Student: What is the target, and where does the binder sit?

Tutor: The target is CcmA, a bacterial protein involved in determining cell shape. The site is a set of strands and loops where hydrophobic side chains lie beside glutamates. A 66-residue minibinder pairs its second strand with a target strand and lays its first helix alongside.

Student: The target sequence is: MEKNQSGINNIIGEGTHISGKIFVPGSMRVDGQIDGEMTVSEMLTVGKSGNLKGTINTKDAVIGGIVDGKLVVKNRIELQKTAKVNIDLVCKYLIVEEGVVFDGTCSMSKQELFDKGTKGKNEQ

The starting binder is: SRREEFRIAKRNEKLLAELVIELIKHGLAGKMEVYPEGDFYILRNRKEQVERLPEDGKRLIDEAQN

Computed backbone of the complex, before any changes:
């Protein structure tokens, strides 16, 4: 599919606060505050002023701000030096810069469990 | 700066996770990279920072590679 002429990216600016469920079919940059569930199909970028709390699913991530909760990254995550995270992290490729504050867990293999999710024909 | 590679068997993923957290917690993650390659996970980190890891962490590295 062809891209939009503007190359649309989703940007949540500093000072914005969103609570709820967010689905982004492309990429998103967060410089504000989000509480809840977030699914980003491509790249999630959390700027230095960004603050995410809850459950996040994305393909790729670059974290420069605060994340608290569960972060499932299907491919690659980079934690920048300004990142302060308290997360249960699932990823395939992890890059950590000097200065990162990390509390929580990290797993490189739980992605297989997600692949075994409900098939939709399950009659339990 | 030179980075050292550690090859960790996939059966030792829990030890890998502990090692990653230990390096970060001690401020010794020097542009650390962790990724799968073949039958292993590869951990890359600056050699000098790995050498500064406390004895418990160094034992963890040795165990993770076996």
């Amino acid at each position: 599919m062809e891209k939009n002429q503007s190359g649309i990216n989703n940007i949540i600016g500093e000072g914005t606060h969103i609570s709820g469920k967010i689905f982004v079919p492309g990429s998103m940059r967060v410089d504000g505050q989000i509480d809840g569930e977030m699914t980003v199909s491509e790249m999630l970028t959390v700027g230095k002023s960004g603050n995410l709390k809850g459950t996040i699913n994305t393909k790729d991530a670059v974290i420069g701000g605060i994340v608290d909760g569960k972060l499932v990254v299907k491919n690659r995550i980079e934690l920048q030096k300004t990142a302060k995270v308290n997360i249960d992290l699932v990823c395939k490729y992890l890059i950590v810069e000097e200065g990162v504050v990390f509390d929580g867990t990290c797993s490189m293999s739980k992605q297989e469990l997600f692949d075994k999710g409900t098939k939709g024909k399950n009659e339990q | 700066s030179r980075r050292e590679e550690f090859r960790i068997a996939k059966r030792n993923e829990k030890l890998l996770a502990e090692l990653v957290i230990e390096l970060i917690k001690h401020g010794l993650a020097g542009k650390m990279e962790v990724y799968p390659e073949g039958d292993f996970y590869i951990l890359r980190n600056r050699k000098e920072q790995v050498e500064r890891l406390p004895e418990d962490g160094k034992r963890l590295i040795d165990e993770a590679q076996n």

How are the mutants judged?

Tutor: All structures and binding outcomes here are computed predictions, with nothing measured experimentally. Each mutant edits the binder and is compared with the parent, the best design so far.

Student: What does G to L at position 30 do? This second-strand glycine has no lasting target contact.

Tutor: Predicted binding is weaker, so glycine stays. Leucine reaches target E98, but a greasy side chain probably gains little beside a carboxylate, and the backbone may need glycine's flexibility.

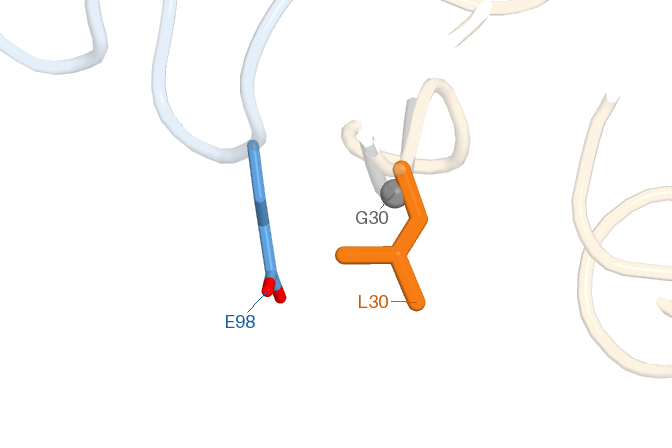
G to L at position 30 near target E98, with the old side chain gray, the new one orange and target residues blue. Throughout, dashed lines are the polar contacts of just the one model drawn; a bond that most other predictions lack is treated as absent in the text.

Student: And L to F at position 23, a helix residue with no regular target contact?

Tutor: The calculation favors it, and this mutant becomes the parent. F23 also stays off the target, but binder A29 gains a backbone hydrogen bond with target E98 and binder K31 meets target I95, while binder I21 leaves target T105. Phenylalanine may act indirectly, by adjusting the binder's own packing.

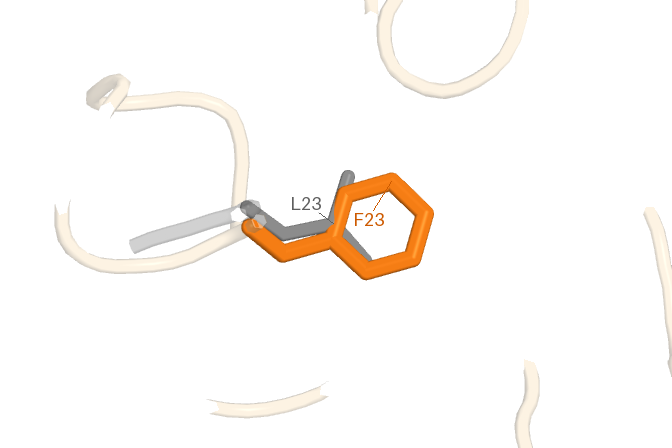
L to F at position 23, with no target residue near enough to draw.

Student: In the same helix, I21 rests against target F102. What about I to F at position 21?

Tutor: Predicted binding is about the same, and isoleucine stays. The ring spreads over target F102, G104 and T105, so touching more residues need not help.

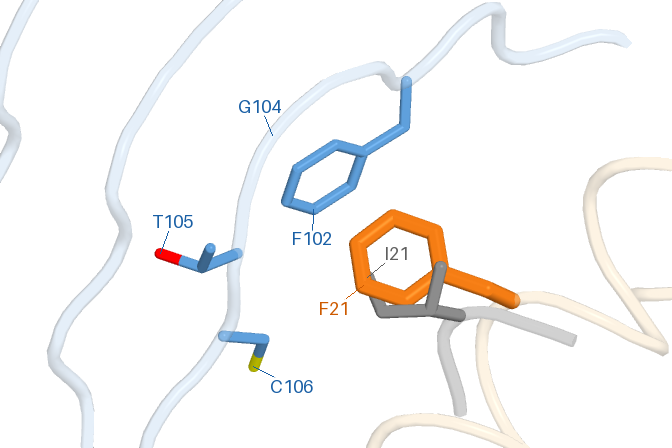
I to F at position 21, with target F102, G104, T105 and C106.

Student: Helix residue A17 only grazes target C106. How does A to P at position 17 fare?

Tutor: It is predicted to destabilize the complex and is dropped. Proline sits against C106 and binder L28 meets target V96, but binder A29 loses its hold on V96 and E98. Lacking an amide hydrogen, proline probably distorts the helix.

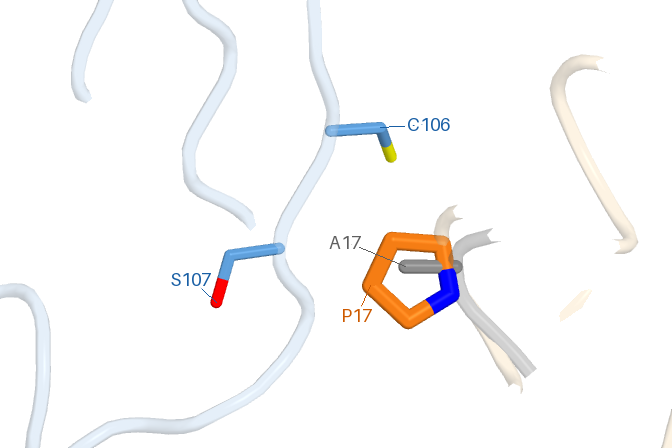
A to P at position 17, beside target C106 and S107.

Student: What about Y to H at position 35, where the strand's tyrosine lies against target Y93?

Tutor: The prediction hardly moves, and tyrosine is kept. Histidine also contacts Y93, suggesting that a smaller ring can do the job.

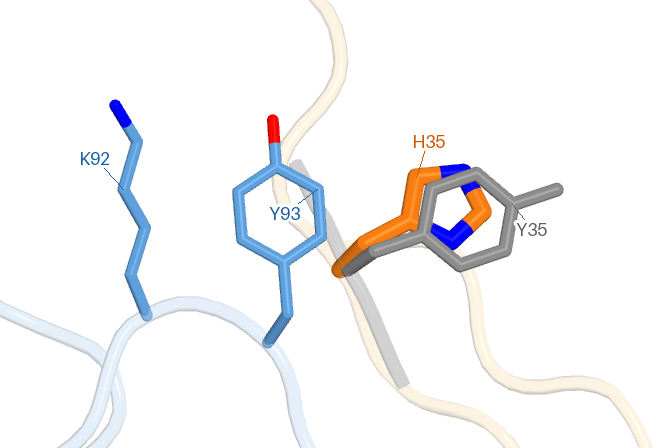
Y to H at position 35, with target K92 and Y93.

Student: Its neighbor P36 touches target K92 and Y93. What follows from P to W at position 36?

Tutor: The calculation disfavors it, so proline remains. Tryptophan trades both partners for target K110, although binder E33 gains a hydrogen bond to Y93. The bulky ring may not fit where proline does.

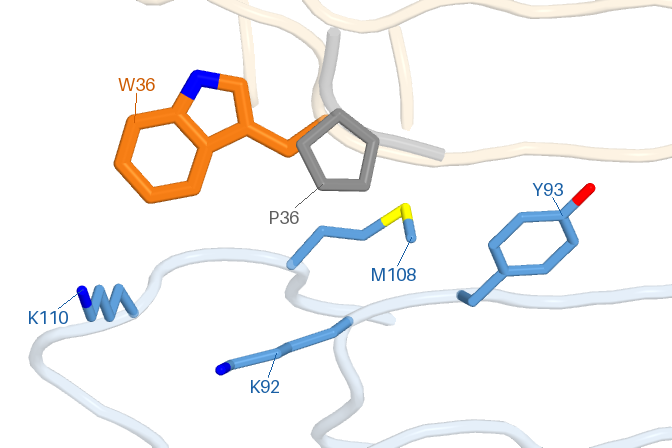
P to W at position 36, with target K92, Y93, M108 and K110.

Student: On the third strand, Y41 leans on target M108. And Y to E at position 41?

Tutor: Predicted binding is much weaker, and the parent stands. Glutamate finds no lasting partner on the target. It likely removes hydrophobic cover from M108 and puts a charge beside a nonpolar patch.

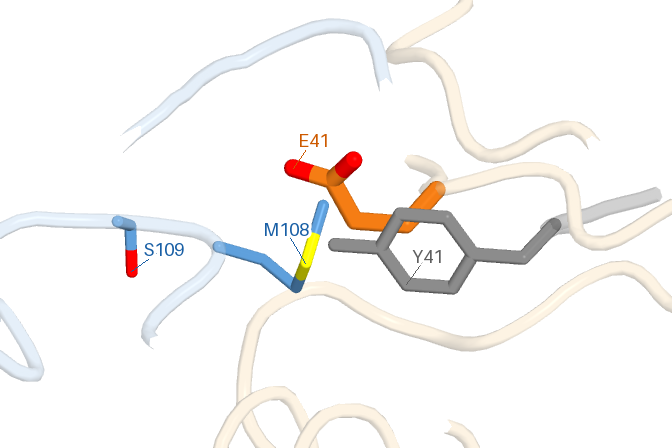
Y to E at position 41, near target M108 and S109.

Student: Back at I21, which contacts target F102, what does I to Y at position 21 do?

Tutor: It is strongly disfavored by the calculation and is discarded. Tyrosine touches target F102 and G104. A backbone hydrogen bond forms between binder K31 and target V96, while that between binder A29 and target E98 disappears. Since phenylalanine is tolerated, the hydroxyl is the likely problem, perhaps buried without a partner.

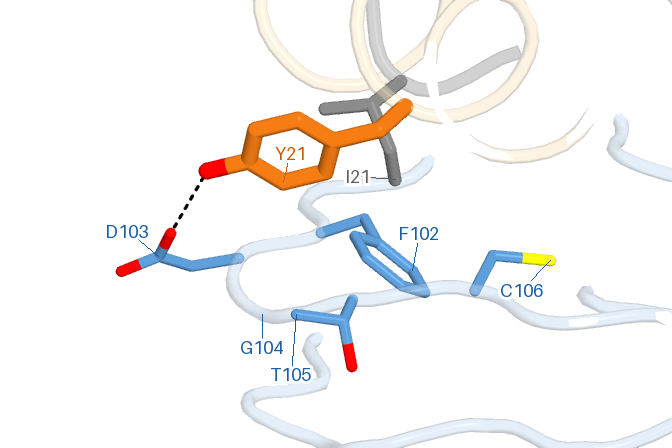
I to Y at position 21, beside target F102 through C106.

Student: Strand residue V34 bonds with the backbone of target L94 and nestles against L94 and M108. What about V to S at position 34?

Tutor: Predicted binding is essentially unchanged, and valine stays. Serine loses the packing but keeps the backbone bond, while binder K31 bonds with target V96 and touches E97. Strand pairing may matter more here than the side chain.

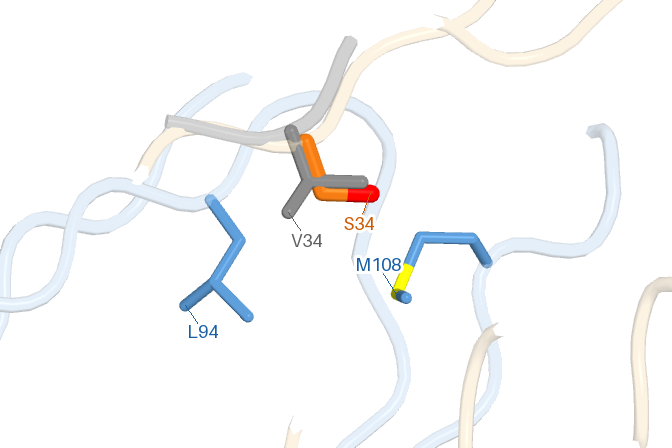
V to S at position 34, with target L94 and M108.

Student: Next door, E33 just brushes target L94 and I95. How does E to L at position 33 fare?

Tutor: Weaker binding is predicted, so glutamate is retained. Leucine settles against I95 and binder K31 forms a salt bridge with target E97, but binder A29 loses its backbone bond to target E98. That loss may outweigh the gains.

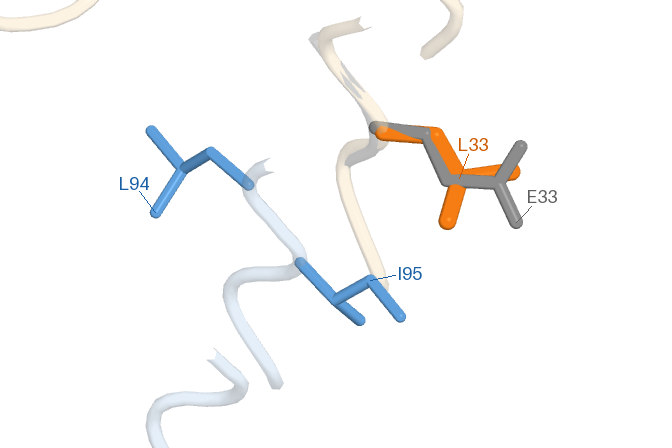
E to L at position 33, with target L94 and I95.

Student: Loop residue A29 makes that bond and also touches target V96. What about A to V at position 29?

Tutor: The edit is predicted to destabilize the complex greatly, and alanine stays. Valine contacts target V96 and E97, but the bond to E98 is gone. Its branched side chain probably crowds a closely fitting loop.

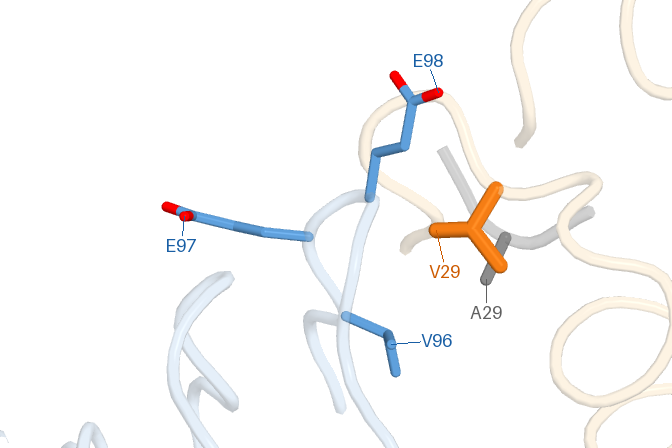
A to V at position 29, with target V96, E97 and E98.

Student: And K to R at position 31, where the strand's lysine rests on target I95?

Tutor: This is predicted to stabilize the complex, giving a new parent. Arginine keeps I95, lies along target E97, forms salt bridges with E78 and E97, and makes a backbone bond with V96. Binder Q49 also gains a hydrogen bond to target E98. Arginine's broad charged group probably spans the glutamates better than lysine's amine.

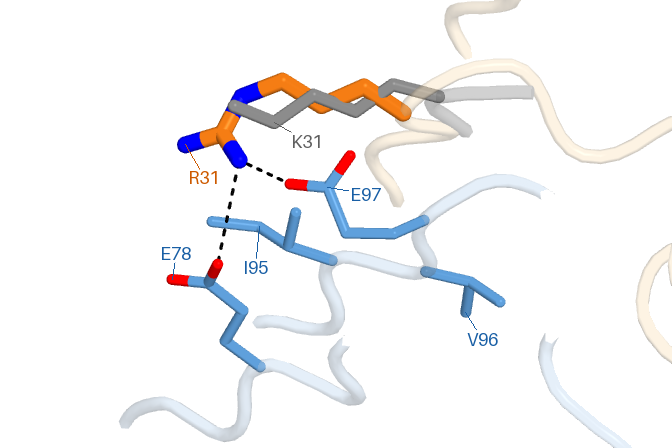
K to R at position 31, with target E78, I95, V96 and E97.

Student: Y35 still lies against target Y93. What does Y to P at position 35 do?

Tutor: Predicted binding is far weaker, so the edit is dropped. Proline still touches Y93, and binder A17 and V20 meet target C106, but binder E13 and P36 lose their packing against target S109 and K92, respectively. Given that histidine is tolerated, proline probably bends the strand and shifts the binder.

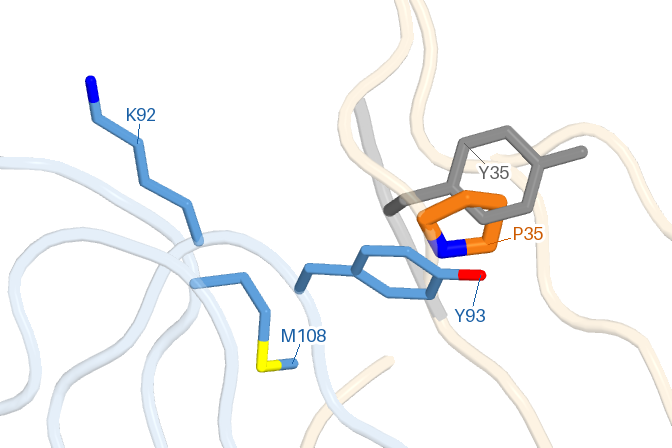
Y to P at position 35, with target K92, Y93 and M108.

Student: What about A to M at position 17, where alanine scarcely reaches target C106?

Tutor: Predicted binding is stronger, and this mutant becomes the parent. Methionine lies against target C106 and M108. Binder K10 gains packing and a salt bridge with target E112, though binder P36 leaves target Y93. A flexible, helix-friendly side chain seems to fill a hydrophobic gap.

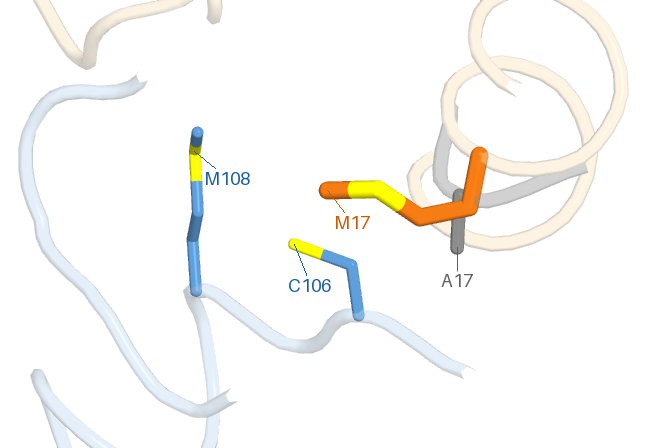
A to M at position 17, with target C106 and M108.

Student: With M17 now against target C106 and M108, how does M to K at position 17 compare?

Tutor: The calculation strongly disfavors it, so methionine stays. Lysine touches target C106 and S107 but misses M108. Binder K10 loses target E112, and binder E13 loses a hydrogen bond to target S109. The side chains are similar in length, so charge in a nonpolar spot is the likely cost.

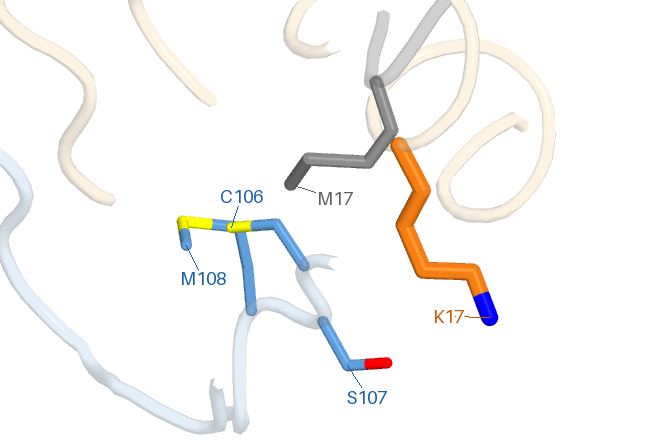
M to K at position 17, with target C106, S107 and M108.

Student: In this parent, I21 only skims target G104. What about I to L at position 21?

Tutor: The calculation finds little difference, and isoleucine is kept. Leucine contacts target F102, while binder K10 loses its packing against target E112. The position appears to accept several nonpolar shapes.

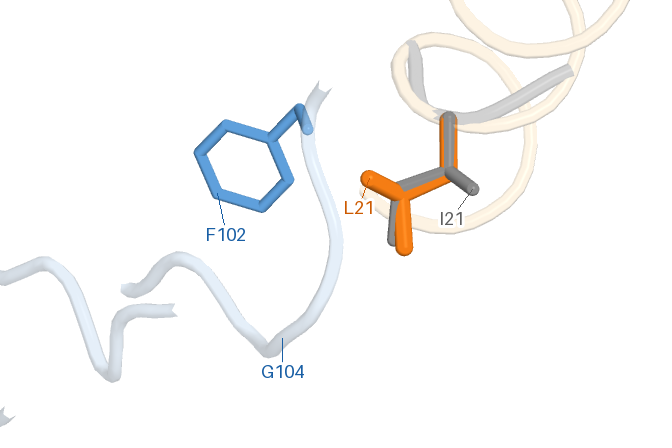
I to L at position 21, with target F102 and G104.

Student: Which design comes out best overall?

Tutor: The one carrying L to F at position 23, K to R at position 31 and A to M at position 17. Its predicted binding is much stronger than the starting design's, and its interface is modelled with confidence.

Its sequence is: SRREEFRIAKRNEKLLMELVIEFIKHGLAGRMEVYPEGDFYILRNRKEQVERLPEDGKRLIDEAQN

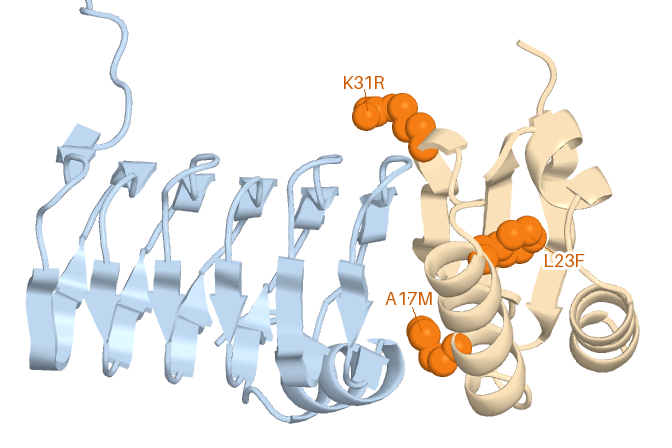
The final complex, with the target pale blue, the binder pale orange and side chains that differ from the start as orange spheres.

Student: So what does this target want from a binder?

Tutor: The predictions favor backbone pairing of binder A29, R31, M32 and V34 with target E98, V96 and L94, with small residues at 29 and 30. They favor hydrophobic cover beside it: binder M17 on target C106 and M108, aromatic Y41 on M108, and I24 on target V96 and F102. A ring at 35 and proline at 36 suit target Y93 and K92, and phenylalanine at 23 seems to help indirectly.

Among polar contacts, they favor arginine at 31 facing target E78 and E97, despite the like charge of target R76 nearby. The best model also has binder E13 hydrogen bonded to target M108 and S109, and binder K10 paired with target E112.

They disfavor proline at 17 or 35, lysine at 17, glutamate at 41, tyrosine at 21, leucine at 33, and added bulk at 29, 30 or 36, even where the new side chain gains a contact.